User: The target is a YlmC/YmxH family sporulation protein from Proteinivoraceae: MRISDLRNKEILNFNEGLLIGQFDDLEIDLEKGLIKSLIISGKRGFLGFFHDEPDIIIPWNKIIKIGHDVIIVDLSPNNEKDFKFEGEK

The starting nanobody, numbered sequentially along its chain: EVQVVESGGGLVQPGGSLRLSCAASGFTYSNTLTSIAWYRQAPGNQHERVAIIYALGRTNYPDSVKGRFTISRDNAKNTGYLQMNSLKSEDTAVYYCARIVIDLDDARLYTYWGQGTQVTVSS

This is the structural model for those sequences.
Amino acid sequence: MRISDLRNKEILNFNEGLLIGQFDDLEIDLEKGLIKSLIISGKRGFLGFFHDEPDIIIPWNKIIKIGHDVIIVDLSPNNEKDFKFEGEK
Amino acid sequence: EVQVVESGGGLVQPGGSLRLSCAASGFTYSNTLTSIAWYRQAPGNQHERVAIIYALGRTNYPDSVKGRFTISRDNAKNTGYLQMNSLKSEDTAVYYCARIVIDLDDARLYTYWGQGTQVTVSS
Repeated sequence: MRISDLRNKEILNFNEGLLIGQFDDLEIDLEKGLIKSLIISGKRGFLGFFHDEPDIIIPWNKIIKIGHDVIIVDLSPNNEKDFKFEGEK
Repeated sequence: EVQVVESGGGLVQPGGSLRLSCAASGFTYSNTLTSIAWYRQAPGNQHERVAIIYALGRTNYPDSVKGRFTISRDNAKNTGYLQMNSLKSEDTAVYYCARIVIDLDDARLYTYWGQGTQVTVSS
């Protein structure tokens, strides 16, 4: 499976029943050659935007299932609760 | 067989209101999440999503209709609704209901469309 195939899939946050879009960036571990996270970027550029949204960071271990059409994730506070709310600092 | 049927379209004067309905039947899937969305298309334009209600009740609207359109659902009747207030001539289009069904077992997404209902806003 290619990354482009994954990028075409819709991401469902199971916890909230929300379709939250497609990822547009990755966090990788260069030493291990592994994907650490899928990232849905909230920024439209850094210059002068009033409505920057935080990034949504989806750790690989929060992926429940990768199907043909959908990547199902659980960004629940009960599982690992900090990434959904911690896109900036 | 899955069926999605819109109703409630028609001719209305500017400033008027319409309520569209989106009735669905024939769903046999268990372990699914269903979102309901309304799209519109005027001649020569691409489809524009004007409302979505997600499976657990969150809603979203583009700025062009925010504050004027309200989406809701009645799960017992398997029906979605679009209340359209303060209609403008720019709202003239064919309105389509989409049922977006995610099967949680195989992570497939199915979209079921109605045939559309005409909304015309004219004096």

Expert: All structures and binding outcomes here are computed predictions, not measurements.

User: Would one expect Leu56Asn + Ala107Met to bind less well than the starting baseline?

Expert: Yes, far weaker binding is predicted. Originally, CDR2's Leu56 rests against target Glu16 and Gly17, while CDR3's Ala107 nestles among target Lys65, Val70 and Ile72, pairing backbones with Asp69 and Val70. Methionine may crowd that site, but the mutant cannot be placed reliably, and neither swap can be singled out.

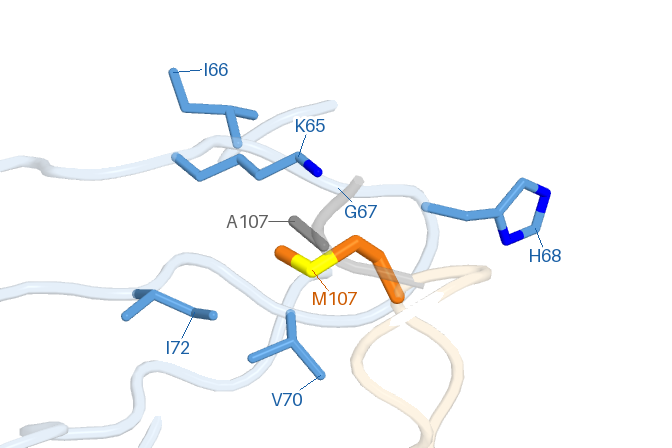
Ala107Met near target Lys65, Val70 and Ile72, with the old side chain gray, the new orange and target residues blue. Here and below, any dashes link polar atoms that lie close in one sampled model; only those that persist from model to model count as bonds in the text.

User: Tell me whether Arg58Phe leaves predicted binding better or worse.

Expert: Worse. In CDR2, Arg58 forms a salt bridge with target Glu16 and lies against Leu18. Phenylalanine contacts both, but a rigid, uncharged ring may sit poorly beside the acidic group.

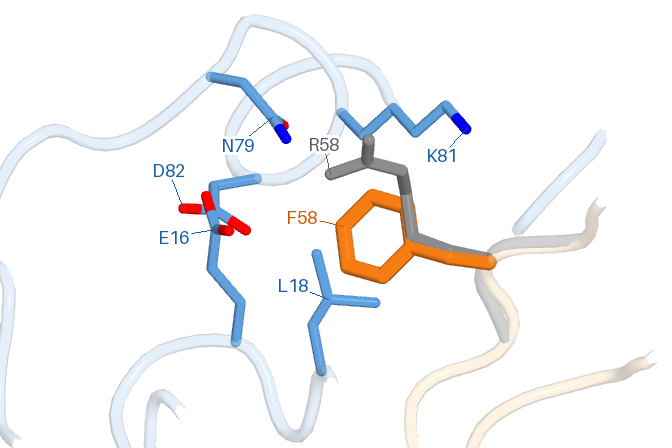
Arg58Phe beside target Glu16 and Leu18, with the old binder overlaid on the new pose.

User: Is Ala55Ser + Arg58Ile predicted to be the better binder?

Expert: Yes, predicted better, and it becomes the baseline. Binder position 55 grazes target Gly17 either way. Ile58 gives up the salt bridge and only brushes target Glu16 and Leu18, while binder Leu33 gains contact with target Phe14. The local contacts do not explain the gain.

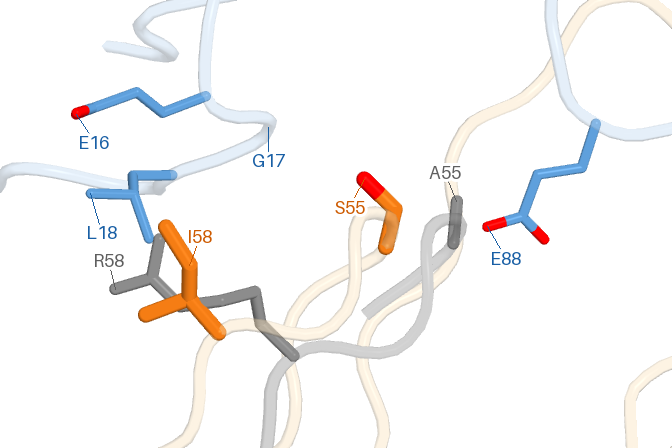
Ala55Ser + Arg58Ile near target Glu16, Gly17 and Leu18.

User: In your opinion, does Leu109Glu push predicted affinity up or down?

Expert: Down, sharply. CDR3's Leu109 lies against target Asp69 and Val70. Glutamate keeps the backbone hydrogen bond to Asp69 but loses that packing, and its charge is probably unwelcome near target Asp69 and Glu10.

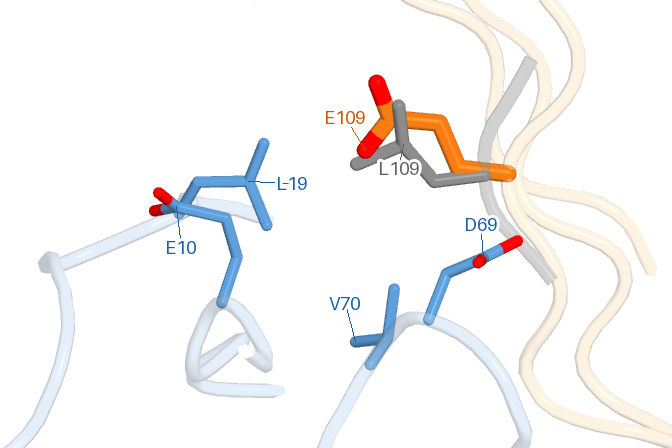
Leu109Glu among target Glu10, Asp69 and Val70.

User: Would one expect Leu33Tyr to bind less well than the baseline?

Expert: No, better binding is expected, and the swap is kept. In CDR1, Leu33 touches target Leu12 and Phe14. Tyrosine retains both, reaches Gly17 and hydrogen-bonds to the Phe14 backbone. Its ring seems to preserve the hydrophobic fit while adding a polar anchor.

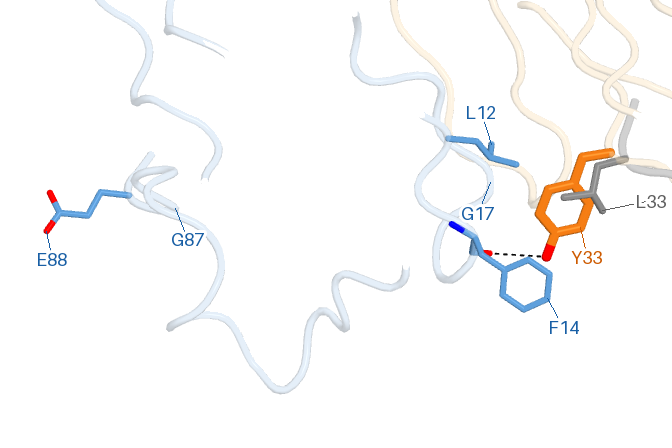
Leu33Tyr beside target Leu12, Phe14 and Gly17.

User: Does Tyr54Val + Leu104Trp leave modelled binding better or worse?

Expert: Far worse. In the baseline, CDR2's Tyr54 covers target Leu18 and Leu19, and CDR3's Leu104 meets target Phe14. Shrinking one and enlarging the other could spoil both hydrophobic fits, but no dependable arrangement emerges for this mutant, so the cause is uncertain.

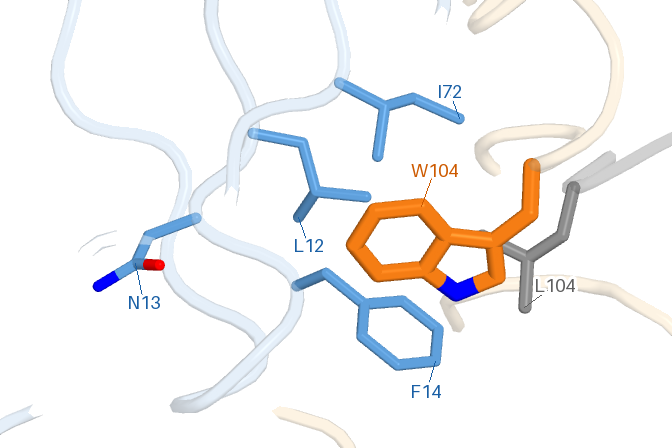
Leu104Trp near target Leu12 and Phe14, with the mutant overlaid on the earlier pose.

User: Is Ala107Gly predicted to improve binding?

Expert: No, it is predicted comparable, so alanine stays. Glycine loses the methyl group's contacts with target Lys65, Val70 and Ile72 but keeps the backbone hydrogen bonds to Asp69 and Val70. A new backbone bond between binder Asp106 and target His68 may compensate.

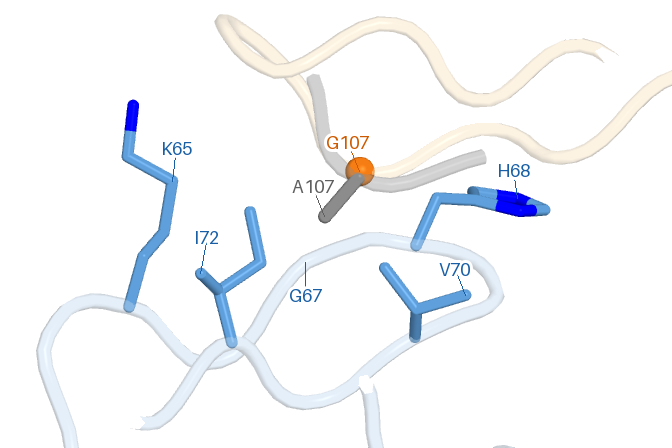
Ala107Gly near target Lys65, His68, Val70 and Ile72.

User: Which way does Ser55Ala + Ile102Val push predicted affinity?

Expert: Up, making this the baseline. CDR3's Ile102 contacts target Leu12 and Leu19; the shorter valine contacts Leu12 and Val70, while binder Ile100 now meets target Leu19. Restored Ala55 only skims target Gly17 and Glu88. CDR3 may settle better on the hydrophobic strands, though neither swap is tested alone.

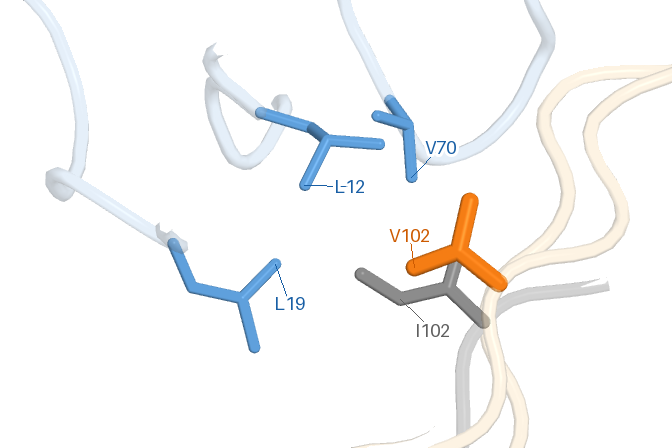
Ile102Val among target Leu12, Leu19 and Val70.

User: Would Ile58Arg be expected to bind less well than the baseline?

Expert: No, comparable binding is predicted, and Ile58 stays. Isoleucine now leans on target Glu16 and Leu18; arginine keeps the Leu18 contact and restores the Glu16 salt bridge. That charge pair apparently offers no net advantage, perhaps because both partners must shed water.

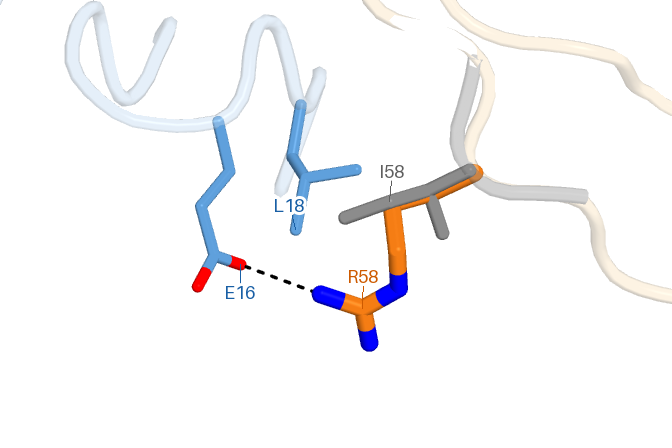
Ile58Arg beside target Glu16 and Leu18.

User: Tell me whether Ala55Lys + Arg108Asn leaves computed binding better or worse.

Expert: Far worse. CDR3's Arg108 lies along target His68, whereas asparagine only grazes His68, Asp69 and Val70. Lys55, like alanine, hardly reaches target Gly17. Binder Leu56 and Ile100 also lose their respective contacts with target Gly17 and Leu19. Both loops seem to loosen, and either swap could be responsible.

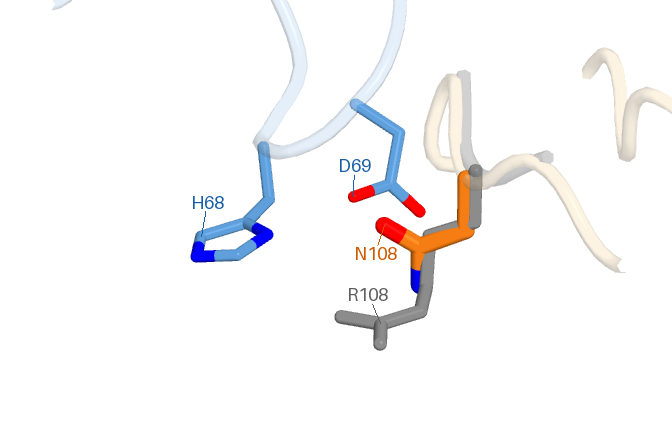
Arg108Asn beside target His68 and Asp69.

User: Is Tyr54Val alone predicted to be the better binder?

Expert: No, predicted worse. Tyrosine spans target Leu18 and Leu19, while valine meets Gly17 and Leu18. Binder Ile58 loses target Leu18, and binder Ile100 loses target Leu19, although binder Leu109 picks it up. Valine appears too short to cover both leucines.

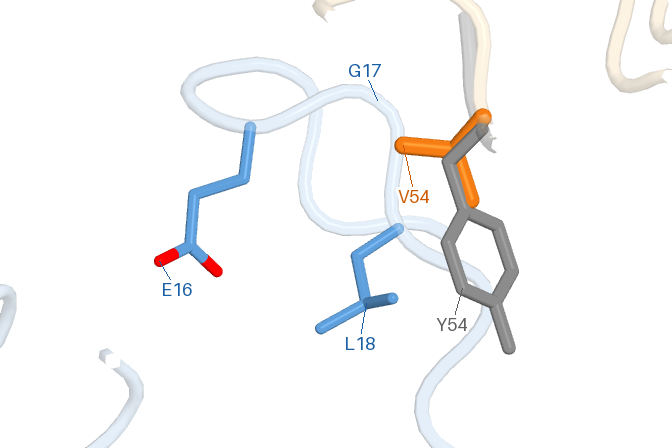
Tyr54Val near target Gly17 and Leu18, with the old binder overlaid on the new pose.

User: In your view, does Tyr33Leu + Ala107Gly move expected affinity up or down?

Expert: Far down. Leu33 still touches target Leu12 and Phe14 but loses Gly17, Gly87 and the hydrogen bond to Phe14. Gly107 again sheds side-chain contacts as binder Asp106 bonds to target His68. Since glycine alone is about neutral in an earlier baseline, losing tyrosine is the likelier cause.

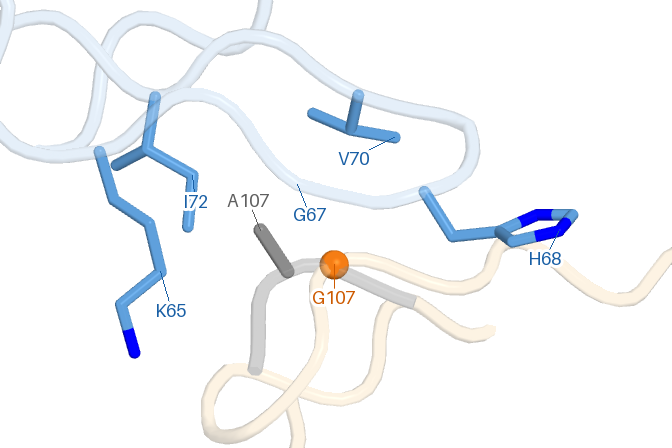
Ala107Gly beside target Lys65, His68 and Val70.

User: Would one expect Ile100Ser to bind less well?

Expert: Yes, much weaker binding is predicted. CDR3's Ile100 presses against target Leu19, while serine finds no lasting partner. Binder Leu109 also loses target Glu10 and Val70, though binder Ala107 gains target Gly67. A small polar group probably leaves this hydrophobic spot underfilled.

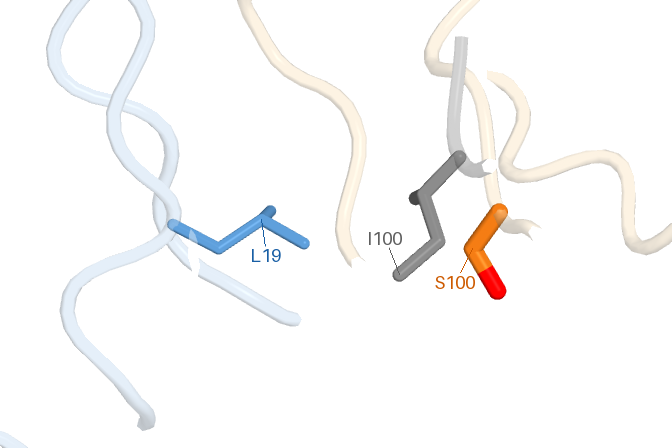
Ile100Ser beside target Leu19.

User: Does Tyr54Arg + Asp106Gln leave predicted binding better or worse?

Expert: Far worse. Arg54 keeps target Leu18 but loses Leu19, while binder position 106 only brushes target Gly67 and His68 either way. The nanobody shifts, separating its Ile100 from target Leu19 and its Leu109 from target Val70. Charge beside the leucines is a plausible cause, but Gln106 may contribute.

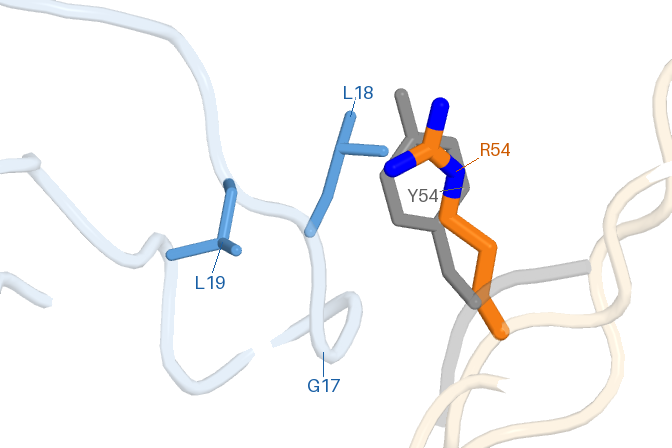
Tyr54Arg near target Gly17, Leu18 and Leu19.

User: Is the Tyr33Thr + Ile58Leu mutant predicted to bind better?

Expert: No, predicted far worse. Thr33 scarcely reaches target Leu12 and loses tyrosine's contacts with Phe14, Gly17 and Gly87, including the hydrogen bond. Leu58 meets target Glu16 and Leu18 as isoleucine does. That suggests the missing ring matters more, without isolating it.

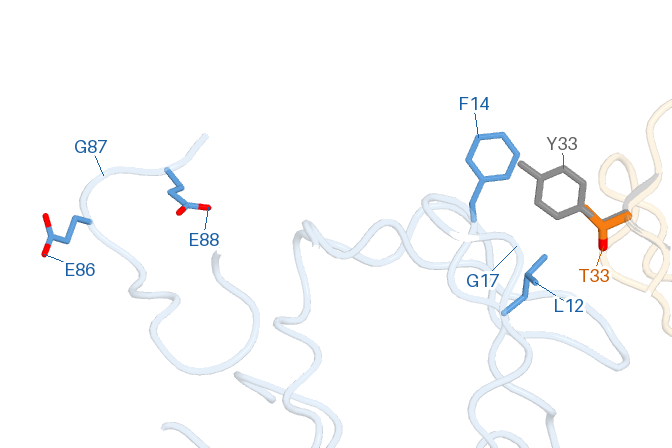
Tyr33Thr near target Leu12, Phe14, Gly17 and Gly87.

User: Does Ser35Thr + Val102Ala push modelled affinity up or down?

Expert: Down. In CDR1, Ser35 skims target Gly17 and Leu19, and threonine meets Leu19 more fully. However, Ala102 loses target Val70 and only grazes Leu12. Binder Leu104 and Ala107 gain target Phe85 and Gly67, respectively. The lost valine packing may outweigh these additions, though the two swaps' effects cannot be separated.

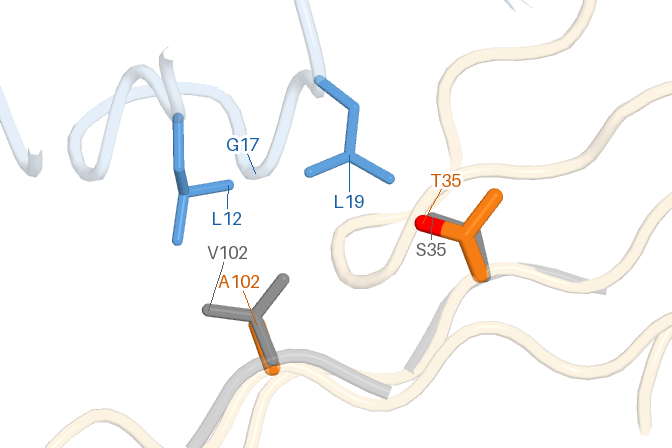
Ser35Thr + Val102Ala near target Leu12, Gly17 and Leu19, with the old binder overlaid on the new pose.

User: Which design comes out best overall?

Expert: The baseline carrying Leu33Tyr + Arg58Ile + Ile102Val, with position 55 back at alanine. It is predicted to bind far better than the start, with a confidently modelled interface.

Its sequence: EVQVVESGGGLVQPGGSLRLSCAASGFTYSNTYTSIAWYRQAPGNQHERVAIIYALGITNYPDSVKGRFTISRDNAKNTGYLQMNSLKSEDTAVYYCARIVVDLDDARLYTYWGQGTQVTVSS

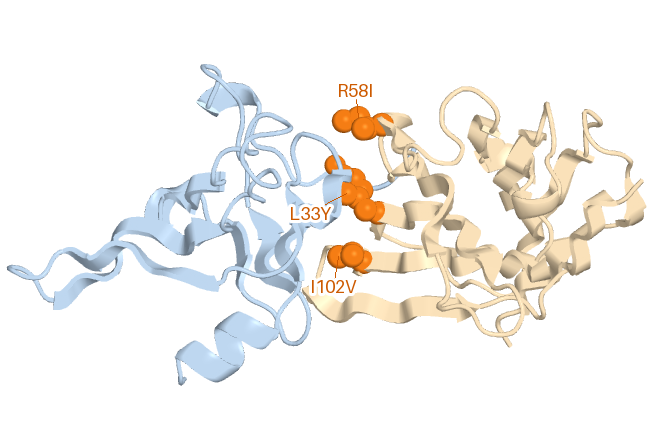
The final complex, with the target pale blue, the binder pale orange and side chains differing from the start as orange spheres.

User: What does this target want from a binder?

Expert: The predictions favor hydrophobic cover over target Leu12, Phe14, Leu18, Leu19 and Val70. On the binder, that means tyrosine at 33 for packing and a hydrogen bond, tyrosine at 54 to span two leucines, and aliphatic side chains at 100, 102 and 109.

Binder position 107 pairs with the target backbone as alanine or glycine, and 58 accepts isoleucine or arginine. Binder Leu56, Leu104 and Arg108 seem worth keeping, though each changes only in a double mutant. Untested supporting contacts include binder Asn31 with target Gly87, and binder Thr32, Thr34 and Arg73 with target Glu88.

The predictions disfavor a binder with glutamate at 109, serine at 100, valine at 54 or phenylalanine at 58. Paired swaps also caution, less conclusively, against shrinking Tyr33 or Val102 and against adding bulk at 107.